The starting design is a 115-residue nanobody with no reliably placed pose on its target, the Rieske iron-sulfur subunit of the cytochrome bc1 complex from Agrococcus. All structures and binding changes described here are computational predictions, not experimental observations.

Target sequence: MSSNASGPQLTRRAAIGACLAGGAMTLSACAGGDDFVELEPGTGGTATFEIDDISVGSGGFLQIDKNAVIVTRPAEDEFHAFSGVCTHQGCTVRMRESVIHCPCHNSEFDVTTGDVLAGPAPTALKEFTIEVSGSTATITM

Starting nanobody: QVQLQESGGGLVQAGGSLRLSCAASGSVSRLYEVTWYRQAPGKQREWVATMFGKRFFNYASSVEGRFTLSRDNAKNTVYLQMNSLKPEDTAVYYCNLYEDDEMYWGQGTQVTVSS

A model of the two together, with the target as the first chain:
């Protein structure tokens, strides 16, 4: 009867890292290692989600009344919500590594402020209110 | 390594419909993020619609309500159903696949809407 040390059960995360370290492209999770999660949609201008669904350093995406919304969690108790619509030509943005990235023309936005880091997008992403209460967060547009 | 081929363009009367296809071949693709763009002569390329994940479908305001994205995973194909076409929809339509930090573009398909 062996005790559960910090061994093989952590290897799901280490296996992801080992896949990248091994140079073999055997797992799709090897690319980037980020878990950008799709959250449940909201209606009536609001949405609620469990904060543990988003890892620190990662983010989530959802719709509220058919509007694309992106959520970032740059720190344990820090959440931000922004429009998921790029201010250049309206493409849907995604979180990639440490920035919010628009794939259409490679605009980049800050994950904490929504400010433009790289154009051609001309203005910041619109920010929405997000409030954490216990284990849940609520976005209000 | 991934190749995209648009098809389904053509000449159509105003008020008509077309369905564009974006078929992926080569390396296995999950069609995770597919975007349609269009470019009319003398104009900048314009975003039309994006499919991201399983439930994110976004449309430019100029086409919302008239254009619909869908996919057929068995054929590795994304469709853009275009209804109630207007002369201002005349353009070359391109699909873009963003997957594994790479962009893939098709060659484009011409849509011409006559009045």
């Amino acid at each position: 009867m062996s005790s559960n040390a910090s061994g093989p059960q952590l290897t799901r995360r280490a296996a992801i890292g080992a896949c990248l370290a091994g140079g073999a492209m055997t797992l799709s999770a090897c690319a980037g290692g980020d878990d950008f999660v799709e959250l449940e949609p909201g209606t009536g201008g609001t949405a609620t989600f469990e904060i543990d669904d988003i890892s620190v350093g990662s983010g989530g995406f959802l719709q509220i009344d058919k509007n694309a919304v992106i959520v970032t969690r740059p720190a344990e108790d820090e959440f931000h919500a922004f429009s998921g619509v790029c201010t250049h030509q309206g493409c849907t943005v995604r979180m990639r590594e440490s920035v919010i990235h628009c794939p259409c023309h490679n605009s980049e936005f800050d994950v904490t402020t929504g400010d433009v880091l790289a154009g051609p997008a001309p203005t910041a992403l619109k920010e929405f209110t997000i409030e954490v209460s216990g284990s849940t967060a609520t976005i209000t547009m | 390594q991934v190749q995209l081929q648009e098809s389904g363009g053509g000449l159509v009367q105003a008020g008509g419909s077309l369905r564009l296809s974006c078929a992926a071949s080569g390396s296995v693709s999950r069609l995770y993020e597919v975007t349609w763009y269009r470019q009319a002569p003398g104009k900048q390329r314009e975003w039309v619609a994006t499919m991201f994940g399983k439930r994110f479908f976004n449309y430019a305001s100029s086409v919302e309500g008239r254009f619909t994205l869908s996919r057929d995973n068995a054929k590795n194909t994304v469709y853009l159903q275009m209804n109630s076409l207007k002369p201002e929809d005349t353009a070359v339509y391109y699909c873009n696949l963003y997957e594994d930090d790479e962009m893939y573009w098709g060659q484009g398909t011409q849509v011409t809407v006559s009045s």

Residues are numbered sequentially along each chain, not by an antibody scheme. Every replacement is in the nanobody, and each variant is made from and compared with the working design, the best so far.

The first variant changes Phe56 to Pro in CDR2, the second binding loop, whose contacts are as yet unknown. Computed binding goes down. The pose remains uncertain, although losing an aromatic ring or restricting the backbone could be responsible.

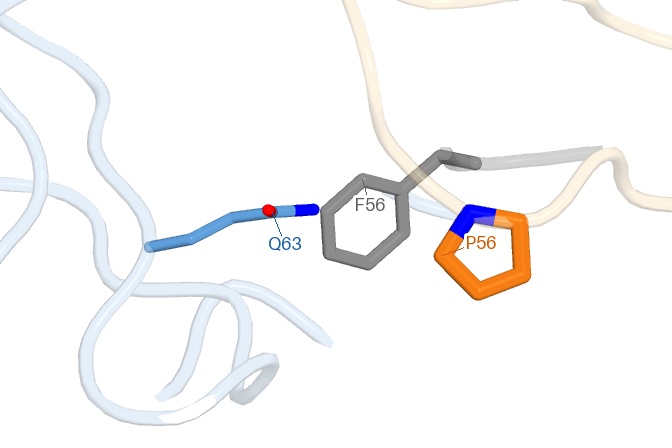
Phe56 to Pro near target Gln63, with the old binder laid onto the new pose, the old side chain gray, the new one orange and target residues blue. The close-ups each come from a single predicted structure, whose polar contacts are dashed; only those that persist from model to model count as bonds in the text.

The next variant combines Tyr32 to Arg in CDR1 with Arg55 to Thr in CDR2, neither position having a known partner. The pair is predicted to be tolerated, but it settles no pose and is not kept.

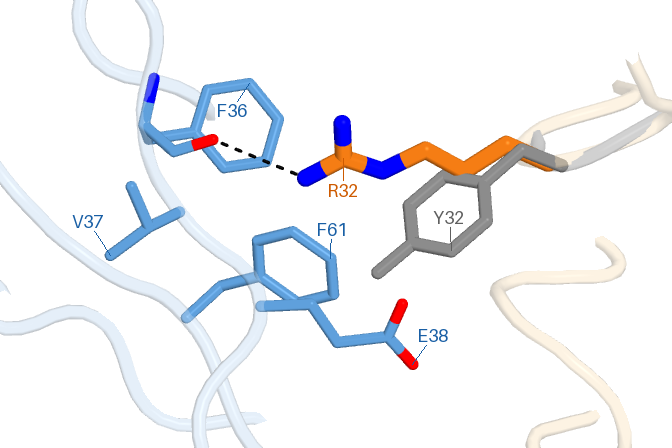
Tyr32 to Arg near target Phe36, Val37, Glu38 and Phe61, with the old binder laid onto the new pose.

Thr50 to Ser and Arg55 to His shorten two CDR2 side chains whose contacts are likewise undefined. Computed binding hardly moves. The placement is still unresolved, and the starting design stays.

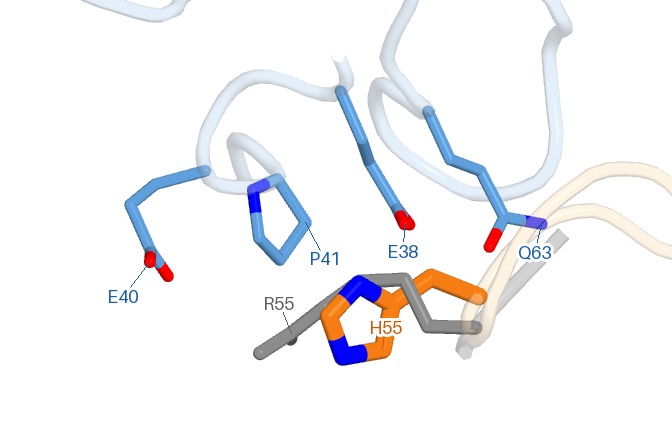
Arg55 to His with target Glu38, Glu40, Pro41 and Gln63.

Glu33 to Lys reverses the charge of a CDR1 residue with no assigned partner. The replacement is predicted to be damaging. This position may prefer an acid, but there is no dependable structure to show why.

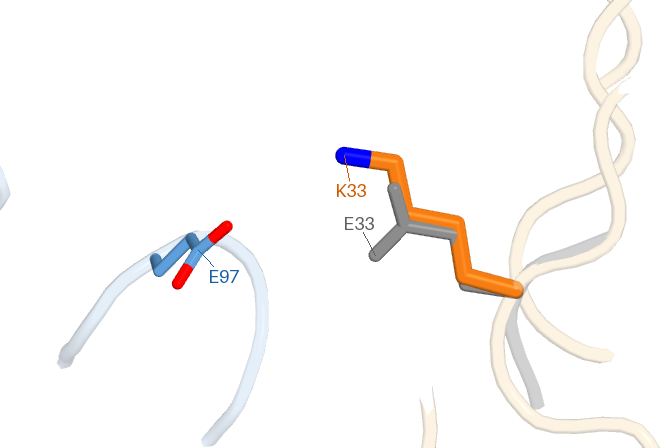
Glu33 to Lys near target Glu97, with the old binder laid onto the new pose.

Arg30 to Ala removes a CDR1 charge whose role is also unknown. Computed binding is about the same and the pose no clearer, so Arg30 remains.

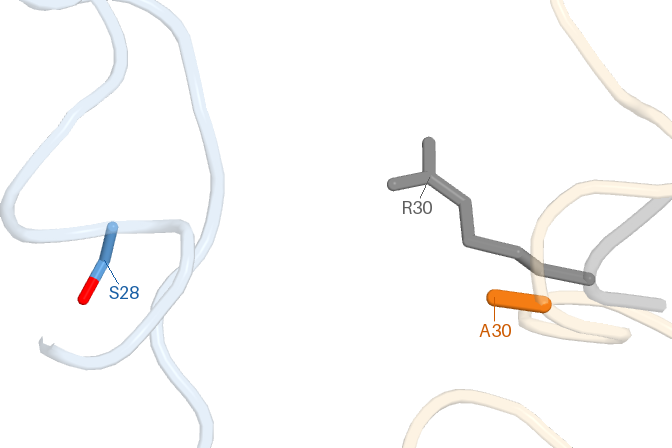
Arg30 to Ala with target Ser28.

Phe57 to Arg exchanges a CDR2 ring with no established contacts for a long, charged side chain. Computed binding goes up, and this becomes the working design. A credible pose appears, with the backbone of Arg57 hydrogen bonding to target Gln63. That bond does not itself explain a preference for arginine, which may simply suit an exposed position better.

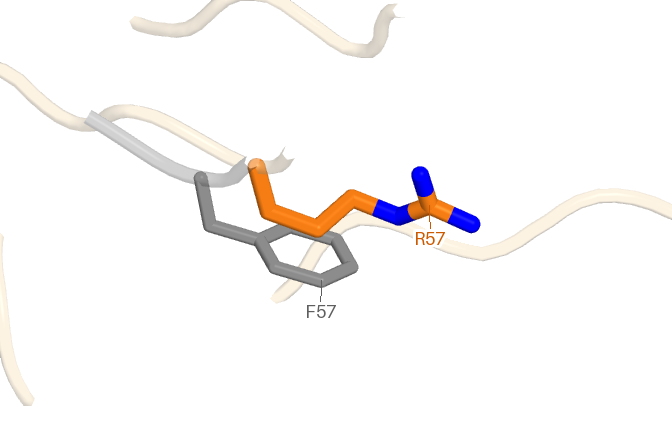
Phe57 to Arg, with no target residue close enough to draw.

Phe56 to Lys is next paired with Arg57 to Tyr. Phe56 rests against target Phe61, Leu62, Gln63, Ala68 and Thr92, and its backbone bonds to target Glu38, while Arg57 makes the bond to Gln63. Computed binding falls sharply, and the defined pose is lost. A charge probably fits poorly in the largely nonpolar site of Phe56, though either replacement could contribute.

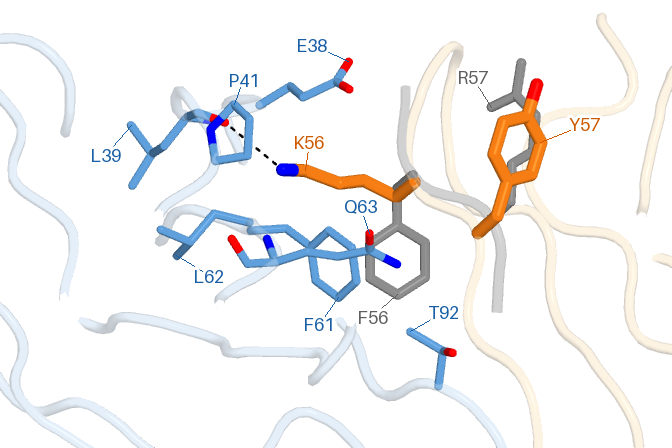
Phe56 to Lys and Arg57 to Tyr amid target Glu38, Phe61, Leu62, Gln63 and Thr92.

Another variant joins Phe52 to Val with Asp100 to Ser. Phe52 lies against target Phe36, Val37, Glu38 and Phe61, whereas Asp100, in CDR3, has no lasting contact. The combination is predicted to be damaging. The pose again becomes uncertain, perhaps because valine is too short to cover the same surface, although its effect is not isolated.

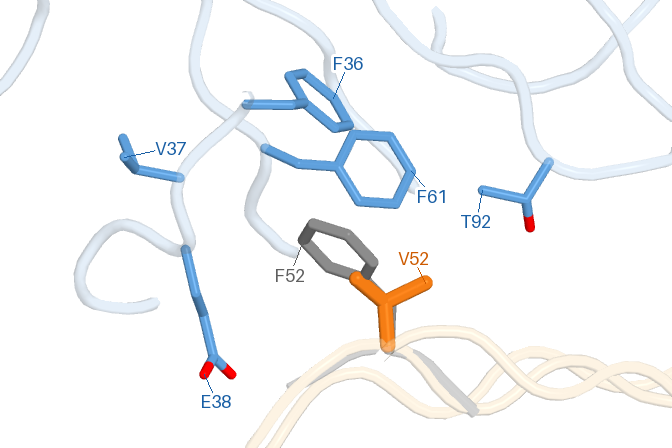
Phe52 to Val near target Phe36, Val37, Glu38, Phe61 and Thr92, with the variant laid onto the earlier pose.

Phe52 to Lys removes the same ring, this time alongside Arg55 to Tyr. Arg55 forms a salt bridge with target Glu40, touches target Glu38 and Pro41, and bonds to Glu38 through its backbone. This pair is predicted to be advantageous, and both replacements are kept. In a shifted pose, Tyr55 preserves the Glu38 and Pro41 contacts and both touches and hydrogen bonds to Glu40. Lys52 and the nanobody's Tyr32 meet target Phe61. Lysine's long hydrocarbon stem may offer reach that valine lacks, but the gain belongs to the pair.

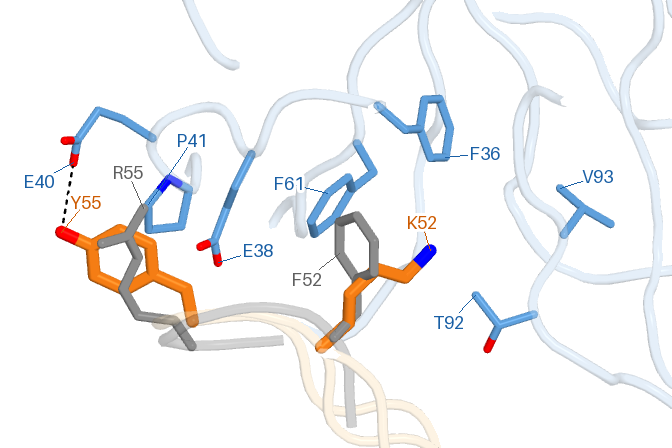
Arg55 to Tyr and Phe52 to Lys with target Phe36, Glu38, Glu40, Pro41 and Phe61.

Asp101 to Gly removes a CDR3 side chain that only grazes target Arg96. Computed binding is essentially unchanged, and Asp101 stays. Glycine makes no steady contact, suggesting that the original one contributes little.

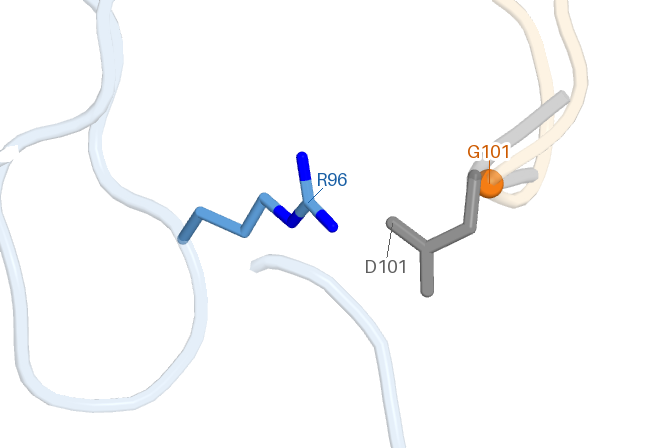
Asp101 to Gly with target Arg96.

Asn58 to Gln lengthens by one carbon a CDR2 side chain that touches target Ala68. Computed binding rises greatly, and Gln58 joins the working design. The pose shifts, and Gln58 hydrogen bonds to target Gln63 and the backbone of target Lys66 while contacting Ala68 and Thr92. The nanobody's Lys52 also gains a bond to the backbone of target Val93. The extra length probably brings the amide within reach of its partners.

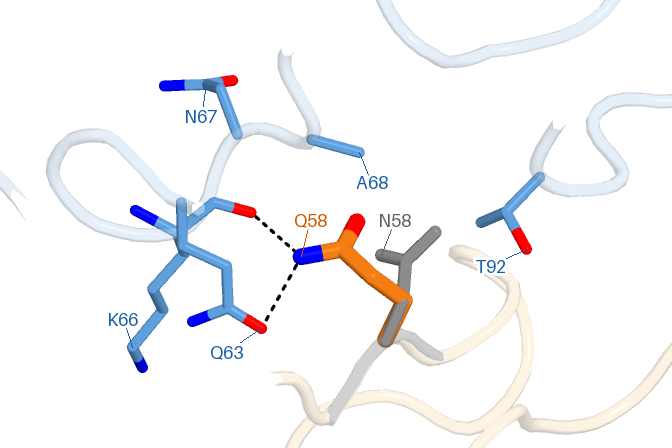
Asn58 to Gln near target Gln63, Lys66, Asn67, Ala68 and Thr92, with the old binder laid onto the new pose.

Glu33 to Asp comes together with Lys52 to Leu. Glu33 forms a salt bridge with target Arg94, and Lys52 engages target Phe61 and Val93. Computed binding goes up, so both are carried forward. With another shift in pose, Asp33 pairs with target Arg94 and Arg96, while Leu52 keeps Phe61 but gives up the Val93 bond. The nanobody's Thr35 now bonds to Arg94, its Thr50 meets target Thr92 and its Tyr98 meets Arg96, although Tyr55 loses Glu40 and Gln58 loses Thr92. A better fit around the two arginines plausibly outweighs these losses, and their charge could explain the earlier result with Lys33.

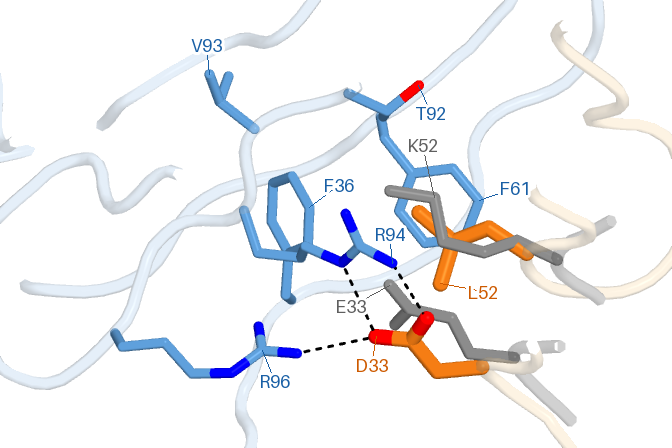
Lys52 to Leu and Glu33 to Asp with target Phe61, Val93, Arg94 and Arg96.

Phe56 to Tyr and Arg57 to Gly alter the ring seated among target Phe61, Leu62, Gln63, Ala68 and Thr92, and the neighbor whose backbone bonds to Gln63. The variant is predicted to be severely damaging. Tyr56 loses Phe61, Leu62 and the backbone bond to target Glu38, and Gly57 scarcely reaches Gln63. Elsewhere, nanobody Tyr32, Thr35 and Trp47 lose target Phe61, Arg94 and Cys104, respectively. The added hydroxyl may unseat the ring, glycine may loosen the backbone, or both.

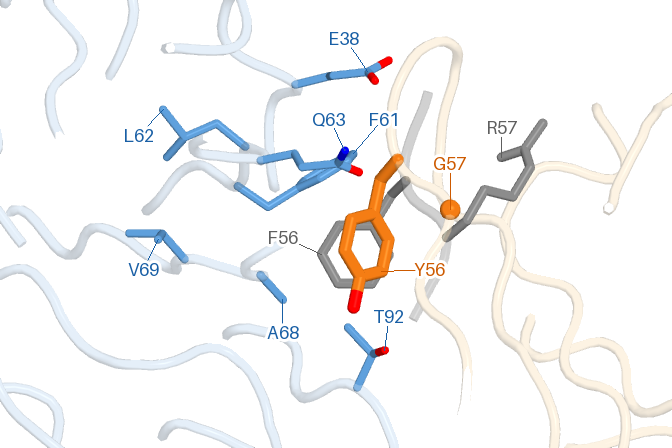
Phe56 to Tyr and Arg57 to Gly with target Glu38, Phe61, Leu62, Gln63, Ala68 and Thr92.

Gly53 to Pro is combined with Tyr55 to Thr. Gly53 only brushes target Glu38 and Phe61, while Tyr55 lies against target Glu38 and Pro41. Computed binding drops. Thr55 retains the backbone bond to Glu38 but not the packing, Pro53 makes little contact, and nanobody Tyr32 leaves Phe61. Lost packing or a stiffened loop may outweigh the new contacts that other nanobody residues make with target Glu38 and Arg94.

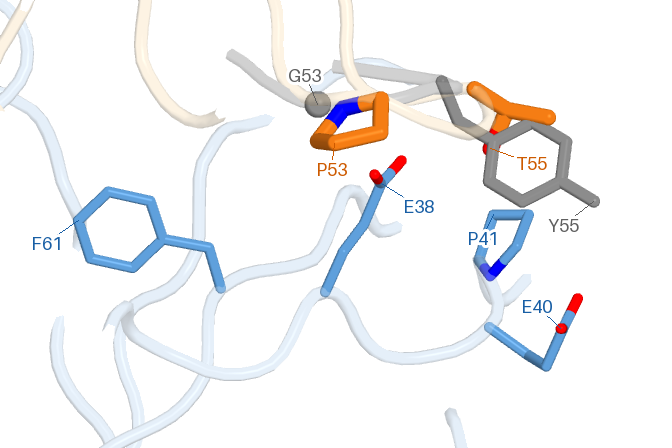
Tyr55 to Thr and Gly53 to Pro with target Glu38, Glu40, Pro41 and Phe61.

Tyr32 to Arg returns, now with Met103 to Asn. Tyr32 touches target Phe61, and the nanobody's Met103 touches target Pro103. The pair is predicted to be advantageous and enters the working design. Arg32 still meets Phe61, and adds a salt bridge to target Asp34 and a hydrogen bond to the backbone of target Phe36. Nanobody Arg30 also pairs with Asp34, while Asn103 has no stable partner. The new polar contacts are a likely source of the gain, though neither replacement is tested alone. Arg32 brought no predicted benefit earlier, so its value may depend on the surrounding sequence and pose.

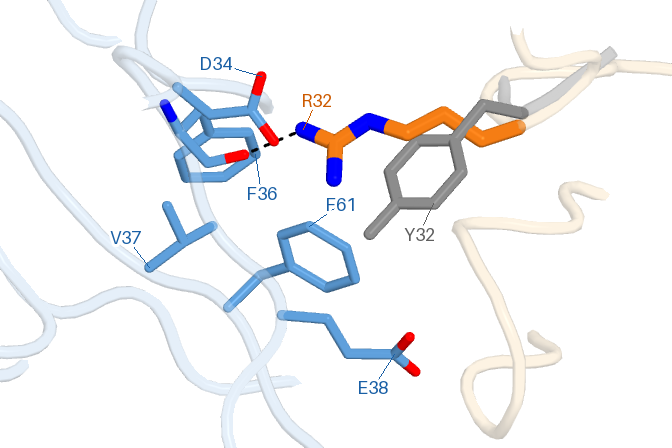
Tyr32 to Arg with target Asp34, Phe36, Val37, Glu38 and Phe61.

Thr50 to Leu and Tyr55 to Trp enlarge two side chains, the first touching target Thr92 and the second target Glu38 and Pro41. Computed binding goes down. Leu50 additionally reaches target Arg94 and Trp55 spreads onto target Leu39 and Glu40, but nanobody Trp47 loses target Gly90. The added bulk may disturb the wider fit despite making more local contact.

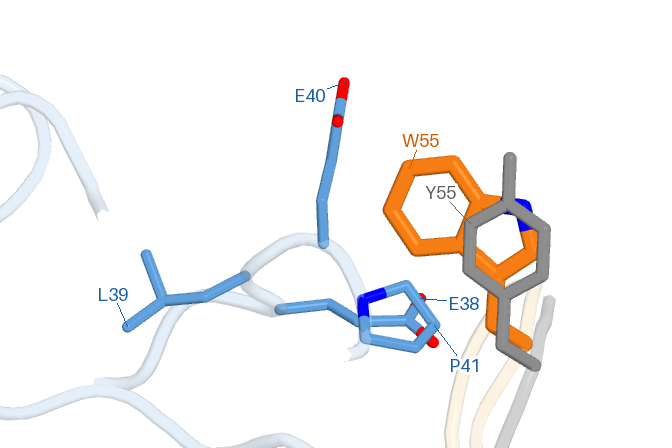
Tyr55 to Trp with target Glu38, Leu39, Glu40 and Pro41.

The best design overall carries Tyr32 to Arg, Glu33 to Asp, Phe52 to Leu, Arg55 to Tyr, Phe57 to Arg, Asn58 to Gln and Met103 to Asn. Its computed binding is far above that of the start, and its interface is modelled with confidence.

Final nanobody: QVQLQESGGGLVQAGGSLRLSCAASGSVSRLRDVTWYRQAPGKQREWVATMLGKYFRQYASSVEGRFTLSRDNAKNTVYLQMNSLKPEDTAVYYCNLYEDDENYWGQGTQVTVSS

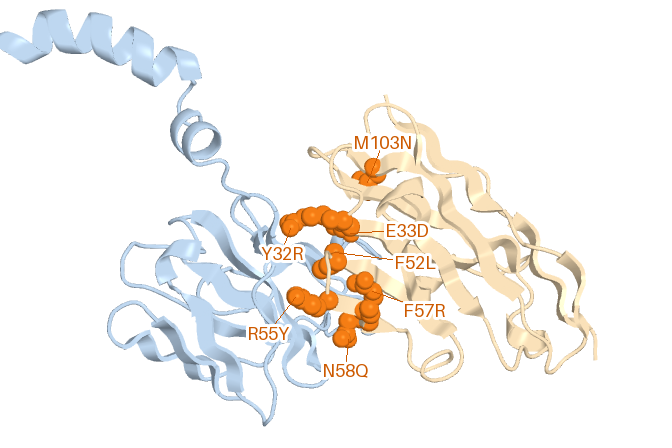
The whole final complex, with the target pale blue, the binder pale orange and side chains that differ from the start as orange spheres.

Against this target, the predictions favor an interface built around CDR2. Phe56 fills the site formed by target Phe61, Leu62, Gln63, Ala68 and Thr92, with Leu52 adding nonpolar contact to Phe61 and Tyr55 covering target Glu38 and Pro41. The loop's backbone bonds to Glu38 and Gln63. Arginine at 57 and glutamine at 58 have the clearest individual support, the latter supplying an amide long enough to reach target Gln63 and Lys66.

Around this core, the predictions favor complementary charges in CDR1: arginines at 30 and 32 for target Asp34, and an acid at 33, supported by Thr35, for target Arg94. The nanobody's Trp47, Thr50 and Tyr98 extend the packing. The predictions disfavor lysine at 33 and proline at 56. On the evidence of paired replacements only, they also discourage changing Phe56 and Arg57 together, placing short branched residues at 52 or 55 in the established pose, and adding bulk at both 50 and 55.